# Nanobody variants against 3-methyl-2-oxobutanoate hydroxymethyltransferase

The target was 3-methyl-2-oxobutanoate hydroxymethyltransferase from Eubacteriales.

Target sequence, possibly a single domain: MKQTVATLRKMKEEGKKISQLTCYDYTTARLMDEAGIDMILVGDSLGMTMQGYNDTLPVTLDEMIVYGRSVARACQNTFVVIDMPFMSYQISPAQALESAGRIMKEAPGAGAVKLEGGALMAPQIKAITDAGIPVVAHIGMTPQSVNAFGGFKVQGKGEVNAERVLQDALAVQEAGAFAVTLECVPPKLAAL

Starting nanobody, numbered sequentially like the target: QVQLVESGGGSVQAGGSLRLSCAASGRTSSLFLLAWFRQAPGKERENVAVILGSGSSTYYAESVKGRFTISRDNAKNTVYLQMNSLKPEDTAVYYCAAEDLEDSPLIIFNAYNYWGQGTQVTVSS

This is the structural model for those sequences.
């Protein structure tokens, strides 16, 4: 069954787990699609895993489109999300819309774009979603972030960080993102 | 597996109060978000209030801000929605929902991992 924002939402509501894997090439994506994987992320992590960079910062929009197009072409049913690389959206909402538009036009079959940021990127997210392009926002927190905010709380350091994550999630929801991915939520913080 | 069971619904006159309860059972220690949603006849389901699993931070829809309070009793694994100054437009089925980080790092808005069956609230004029 072809996956869409609507079908993924229904799966979640029915208590079904949504499978998600990273993928960067046609051949592997075809196998994942045939195996019934629900979502594939074409992550900017390809800069490290496929291109051998030490981080993801050098990855370009053109490169994300090449990999994203190959993956999207392989998938009949799997929902394909393509990462927006560093500096393809941070400058302005107009830049973000242009970059997302390129991805959707040049990687036909892609279901959504993904970008990092919470409240700070809400204007960018809104520009993209107002144009009818689905967005996954990427937000998160770490144990080091809890320590960095230690001077602001009276009790429970995790409360400040969790409140920030909640505020970011609400901001991106208001901007029109259909989903958010939480980055680096350690088990210790989740238990607070 | 997490199970959510709502209670406390009923009929009340406008201006009255009700307290809804949501008892959570099963693997509850990893629940990140707990929330109340409502759905009036012929309308889409809407988020009413959200509380972090820790109980420390809350969010309210504008339509209920100042009138509703979400809270949590960690010892009883129960989430409450105190509804004051009720209006006829608050009439709806109220649902408890929870998001569990161990099940997925992906949160799809308005589609939480676990849902209760709902409890009816009717506010007469």
């Amino acid at each position: 069954m072809k996956q869409t924002v609507a079908t993924l939402r229904k799966m979640k509501e029915e208590g079904k787990k949504i499978s998600q894997l990273t993928c960067y090439d046609y051949t592997t994506a075809r196998l994942m699609d045939e195996a019934g994987i629900d979502m594939i992320l074409v992550g900017d992590s390809l800069g490290m895993t496929m291109q051998g960079y030490n981080d993801t910062l050098p990855v370009t929009l053109d490169e994300m489109i090449v990999y994203g197009r190959s993956v999207a072409r392989a998938c009949q049913n799997t929902f394909v999300v393509i990462d927006m690389p560093f500096m393809s959206y941070q400058i302005s909402p107009a830049q973000a819309l242009e970059s997302a538009g390129r991805i959707m036009k040049e990687a036909p079959g892609a279901g959504a774009v993904k970008l990092e940021g919470g409240a700070l990127m809400a204007p960018q997210i809104k520009a993209i979603t107002d144009a009818g392009i689905p967005v996954v926002a990427h937000i998160g927190m770490t144990p080091q972030s809890v320590n960095a905010f230690g001077g602001f709380k009276v009790q429970g350091k995790g409360e400040v960080n969790a409140e920030r994550v909640l505020q970011d999630a609400l901001a991106v929801q208001e901007a029109g993102a259909f989903a958010v991915t939480l980055e680096c939520v350690p088990p210790k913080l989740a238990a607070l | 597996q997490v199970q959510l069971v709502e209670s406390g619904g009923g009929s009340v006159q406008a201006g009255g109060s009700l307290r809804l309860s949501c008892a959570a059972s099963g693997r509850t220690s990893s629940l990140f978000l707990l929330a109340w949603f409502r759905q009036a006849p012929g309308k889409e389901r809407e988020n009413v209030a959200v509380i972090l699993g820790s109980g420390s931070s809350t969010y309210y829809a504008e339509s209920v801000k100042g009138r509703f309070t979400i809270s949590r009793d960690n010892a009883k694994n129960t989430v409450y929605l105190q509804m004051n100054s009720l209006k006829p437009e608050d009439t709806a089925v109220y649902y408890c929902a929870a998001e569990d980080l161990e099940d997925s790092p992906l949160i799809i808005f308005n589609a939480y991992n676990y849902w209760g069956q709902g409890t009816q609230v009717t506010v007469s004029s």

All structures and binding effects described here were computed rather than measured.

## D103E

Given D103E, the model expected essentially unaltered binding. The starting nanobody could not be placed reliably on the target, and the longer acidic side chain in CDR3 only grazed target K17. The starting design remained the running best.

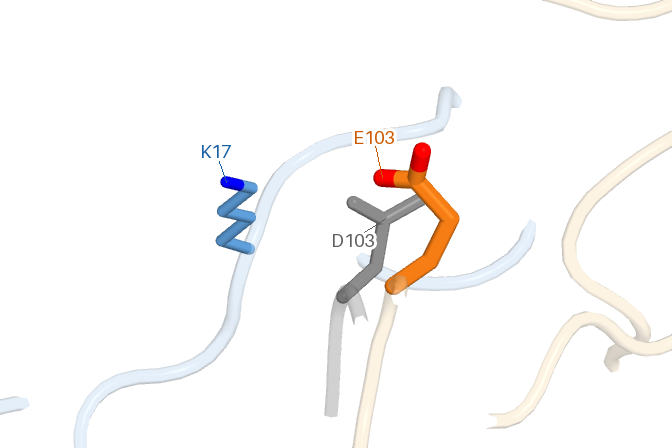
D103E near target K17, with the old side chain in gray, the new one in orange and target residues in blue. Each close-up shows one of several predicted models, with close polar atoms joined by dashes; the text counts only contacts that most of the models share.

## F32Y+L101P

Once F32Y+L101P was introduced, the predicted interaction weakened. These swaps added a hydroxyl in CDR1 and a backbone-constraining proline in CDR3. Neither parent nor variant docked convincingly, so contacts could not explain the decline. Both swaps were dropped.

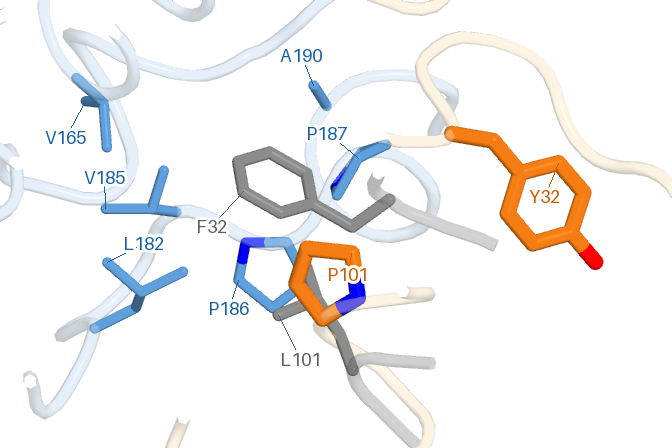
F32Y+L101P with target V165, L182, V185, P186, P187 and A190.

## F32L+P105S

F32L+P105S was predicted to enhance affinity, and the variant became the running best. Where there had been no dependable pose, binder L32 now brushed target L166, and S105 in CDR3 lay lightly against target V180, T181 and L182.

Serine has a backbone NH and a flexibility that proline lacks, which may have helped CDR3 settle beside this target strand. The smaller residue at 32 could also have mattered, since the swaps were not tested separately.

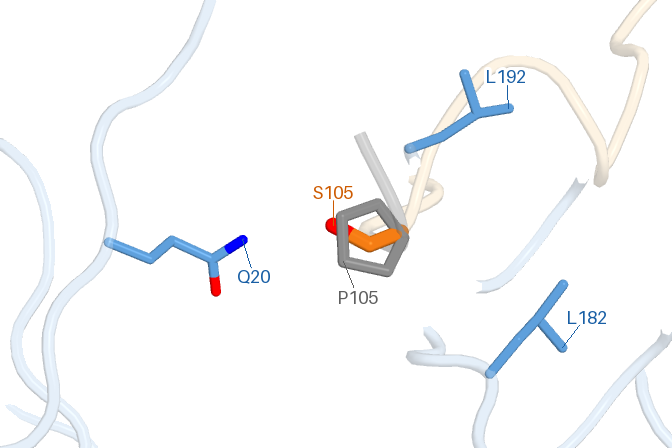
P105S with target Q20, L182 and L192.

## F109L

For F109L, the computed verdict was neutral for binding. In CDR3, F109 had rested against target A169, V172, Q173, A177, F178, A179 and V180. Its backbone had hydrogen-bonded to target R9 and to the backbone of F178.

Leucine kept those bonds and most of the packing, but no longer reached A169 or V172. Elsewhere, binder L31 met target F152, I107 met target L182, and I108 traded target L8 for I18. The largely nonpolar site apparently accepted either hydrophobic side chain. The running best kept F109.

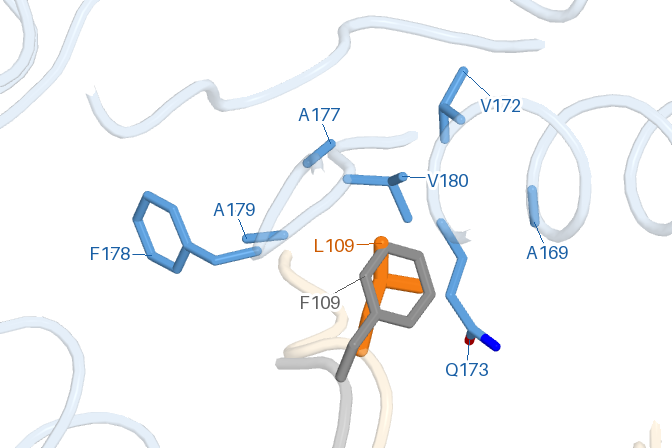
F109L with target A169, V172, Q173 and A177 through V180.

## Y59V+A111I

Per the model, Y59V+A111I probably lowered affinity sharply. Y59 in CDR2 had leaned on target L170, and A111 in CDR3 had sat against target R9 and K12. After the swaps, no reliable pose remained.

Valine may have been too short to reach its helix, or isoleucine too bulky for the space alanine had occupied. Neither swap was kept.

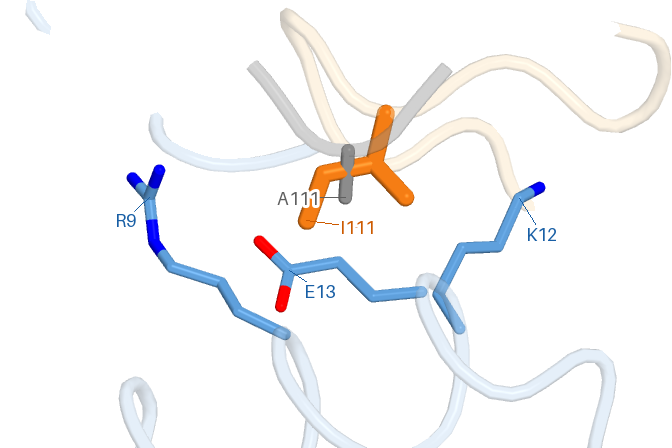
A111I with target R9, K12 and E13.

## S56N

With S56N, the binder appeared in the model to bind about as tightly. The hydroxyl of S56 in CDR2 had hydrogen-bonded to target E163, whereas asparagine only skimmed target E159. That bond therefore seemed dispensable, as can happen when water offers a polar group an equally good partner. The running best was unchanged.

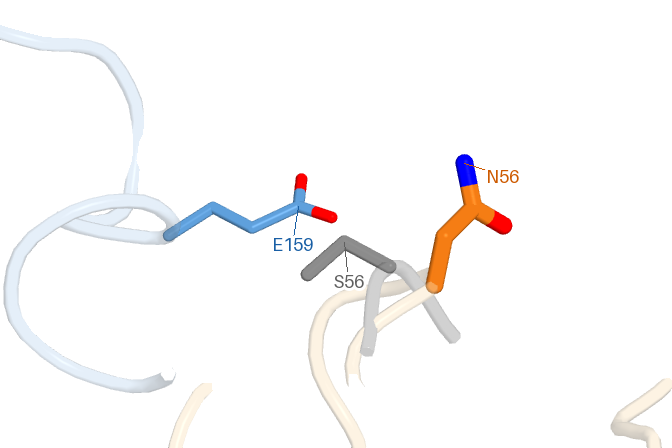
S56N near target E159, with the old binder laid onto the new pose.

## Y59L

Given Y59L, the model expected improved binding. Tyrosine had contacted target L170, while leucine also reached Q173 and E174 on the same helix. Binder N113 lost its packing against target K12.

Glutamine and glutamate have nonpolar stems beneath their polar tips, and leucine may have fitted along these better than a flat ring. This variant became the running best.

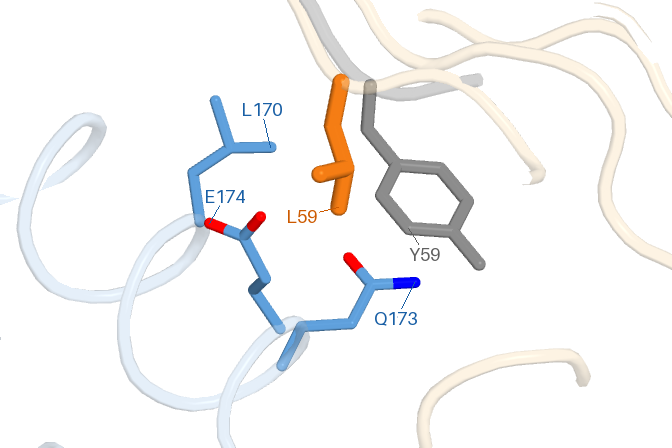
Y59L with target L170, Q173 and E174.

## E99D+F109L

Once E99D+F109L was introduced, the predicted interaction strengthened, and both swaps were carried forward. At CDR3 position 99, the shorter aspartate preserved the salt bridge to target K12. L109 gave up target V172, kept the other packing and the backbone pairing with F178, and added a backbone hydrogen bond to R9.

Elsewhere, binder L32 reached target L192, S56 hydrogen-bonded to target Q167, and framework K65 formed a salt bridge with target E174. Binder L31 lost target A162 and V165, and L33 lost target L166. F109L alone had been neutral in an earlier background, so the gain may have come from D99 or from the combination of swaps.

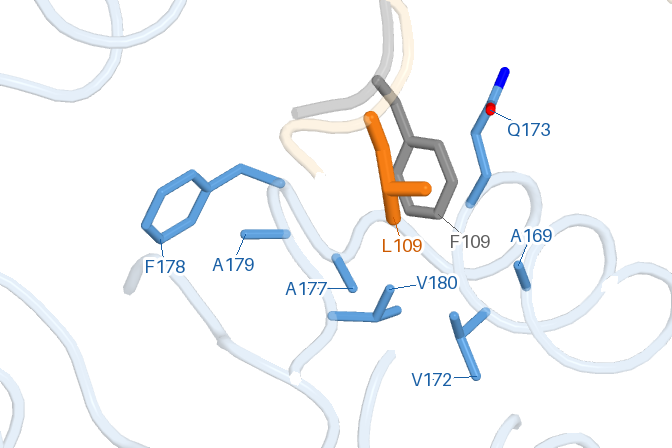
F109L, made alongside E99D, with target A169, V172, Q173 and A177 through V180.

## V50W+N113D

V50W+N113D was predicted to reduce affinity greatly. Tryptophan at CDR2 position 50 contacted target L170, as valine had. In CDR3, N113 had grazed target K12 and E13, and aspartate grazed only K12.

Binder L52 lost target Q167 and L170, and S56 lost its bond to Q167. New contacts from binder L59 to L170, I108 to K12 and N110 to Q173 did not compensate. The large indole may have displaced its CDR2 neighbors, or the added negative charge may have been unwelcome near E13. The pair was discarded.

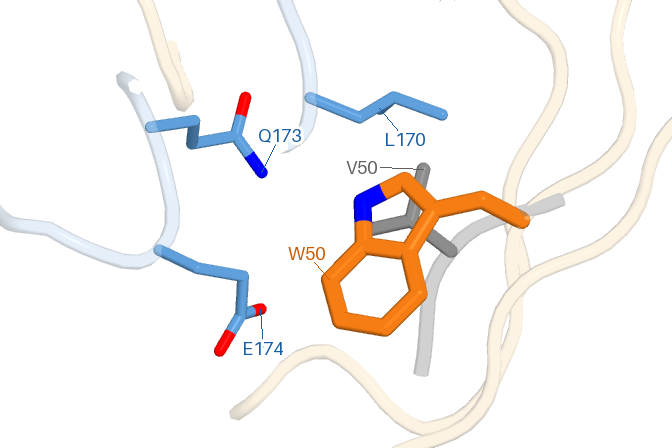
V50W with target L170, Q173 and E174.

## A111L

For A111L, the computed verdict was strongly destabilizing for binding. Leucine kept alanine's contacts with target R9 and K12, and added E13 and a backbone hydrogen bond to K12. However, the pose shifted. Framework R45 lost its salt bridge to target E13, L32 left target L192, and S56 lost its bond to Q167, although binder L31 gained target A162 and both L33 and L101 gained target L166.

Together with the variant containing A111I, this suggested that position 111 had little spare room. A larger side chain can gain local contacts while pushing the rest of an interface out of place. Alanine stayed.

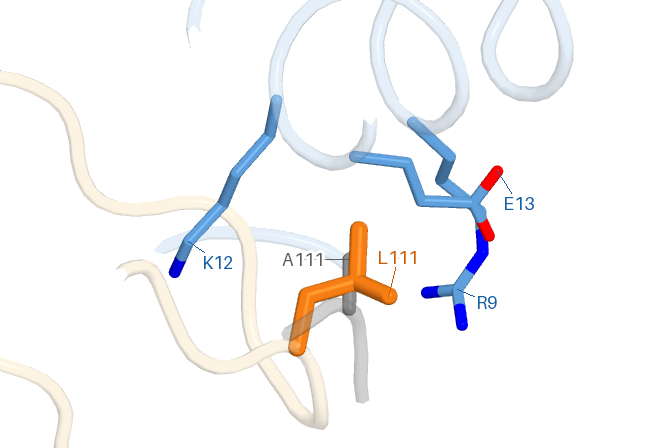
A111L with target R9, K12 and E13.

## L32V+N113D

Per the model, L32V+N113D probably lowered affinity by a wide margin. Binder L32 had nestled against target L166 and L192, but the shorter valine only brushed L166. D113, like asparagine, made glancing contact with target K12 and E13.

Binder L52 and S56 again lost target Q167, while L59 gained L170 and N110 gained Q173. This recurring pattern cast suspicion on the shared N113D, though it was never tested alone and lost packing at 32 could have contributed. The running best stood.

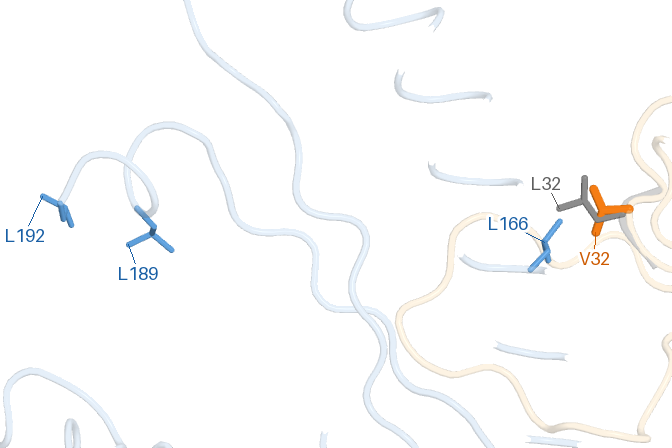
L32V with target L166, L189 and L192.

## L59Y+L109F

With L59Y+L109F, the binder appeared in the model to bind far less tightly. L59 had lain against target Q173 and E174, and L109 had anchored CDR3 around target F178. Restoring both aromatic residues left no trustworthy pose, and the leucines were retained.

Y59 and F109 had docked together earlier, when position 99 was glutamate. Their effect thus seemed to depend on the background, and D99 did not look like a benefit by itself.

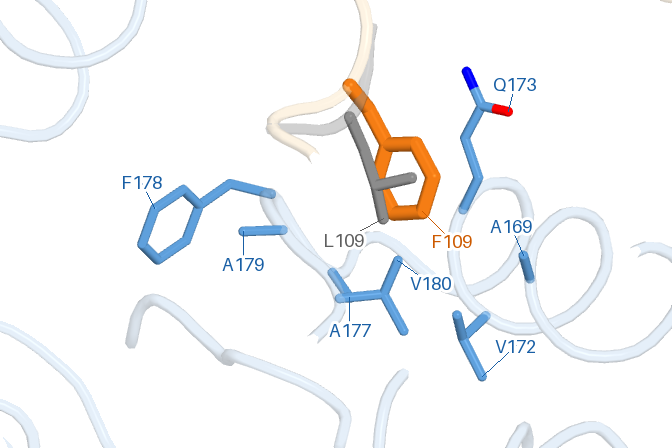
L109F with target A169, V172, Q173 and A177 through V180.

## N113S

Given N113S, the model expected improved binding, and the variant became the running best. Serine touched target K12 and E13 as lightly as asparagine had, and binder L32 lost target L192, so the contacts did not explain the gain. A small, uncharged residue may simply have been easier to accommodate there, consistent with the poor results of both variants containing D113.

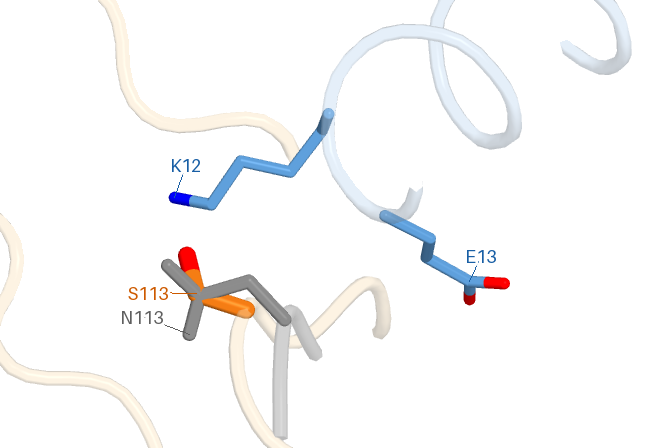
N113S with target K12 and E13.

## I107L

Once I107L was introduced, the predicted interaction weakened. I107 in CDR3 had paired its backbone with target V180 and rested its side chain on V180 and L182. Leucine kept the V180 contacts but lost L182. Binder L106 also lost target I18, while A111 gained a backbone hydrogen bond to target K12.

Isoleucine branches close to the backbone and favors extended conformations, which probably suited this pairing with a target strand. It was retained.

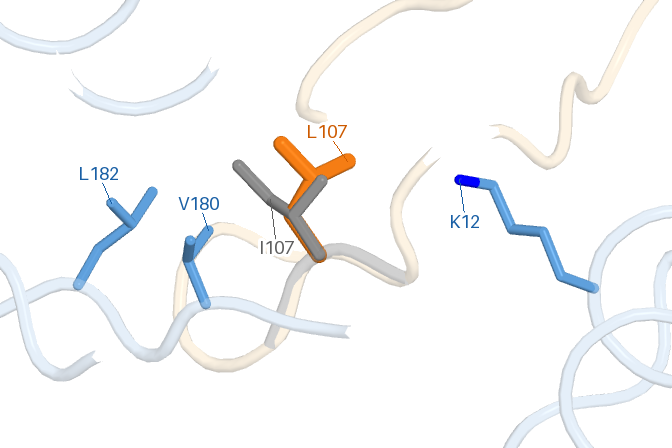
I107L with target K12, V180 and L182.

## S30Y

S30Y was predicted to reduce affinity and was dropped. Neither serine nor tyrosine at this CDR1 position made a lasting contact with the target. The contacts therefore offered no explanation, though the larger ring might have disturbed the loop's shape.

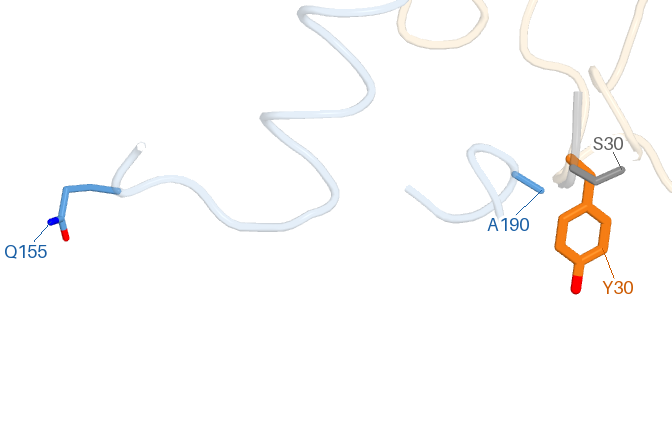
S30Y with target Q155 and A190.

## L106F

For L106F, the computed verdict was neutral for binding. L106 in CDR3 had contacted target I18 and M39. Phenylalanine kept M39 and exchanged I18 for Q20, V136 and A179, while binder I108 gained target F178. The site apparently had room for a ring, but the wider contact brought no clear advantage, and leucine stayed.

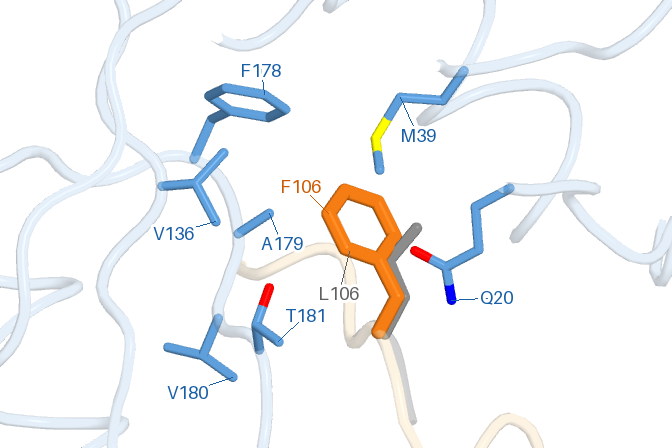
L106F with target Q20, M39, V136 and F178 through T181.

## The resulting design

The best design overall carried F32L+Y59L+E99D+P105S+F109L+N113S. It was predicted to bind far better than the start, with a confidently modelled interface.

Final sequence: QVQLVESGGGSVQAGGSLRLSCAASGRTSSLLLLAWFRQAPGKERENVAVILGSGSSTLYAESVKGRFTISRDNAKNTVYLQMNSLKPEDTAVYYCAADDLEDSSLIILNAYSYWGQGTQVTVSS

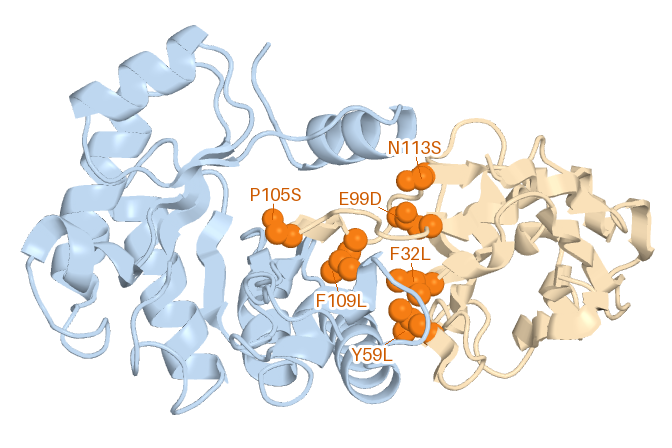
The whole final complex, with the target in pale blue, the binder in pale orange and side chains that differ from the start as orange spheres.

## What this target wants from a binder

The predictions favored an extended CDR3 paired backbone to backbone with the target: binder S105 with L182, I107 with V180, and L109 with F178. Hydrophobic side chains at 106 through 109 covered the surrounding surface. Position 107 preferred isoleucine to leucine, whereas 106 accepted leucine or phenylalanine. Leucine at 109 belonged to the best combination, although phenylalanine had matched it in an earlier background.

Along the target helix from E163 to E174, the favored design used aliphatic side chains: binder L32 on L166 and nearby F152, V50 and L52 around L170, and L59 on Q173 and E174. Its CDR2 serines hydrogen-bonded to target E163 and Q167, though position 56 tolerated asparagine. Salt bridges joined binder D99 to target K12, R45 to E13, and K65 to E174.

Beside the target helix bearing R9, K12 and E13, the predictions favored small, uncharged residues, namely alanine at 111 and serine at 113. They argued against leucine at 111 or 107 and tyrosine at 30. I111, D113, W50, V32, V59, Y32 and P101 also warranted caution, but each appeared only in paired swaps, so their individual costs remained uncertain.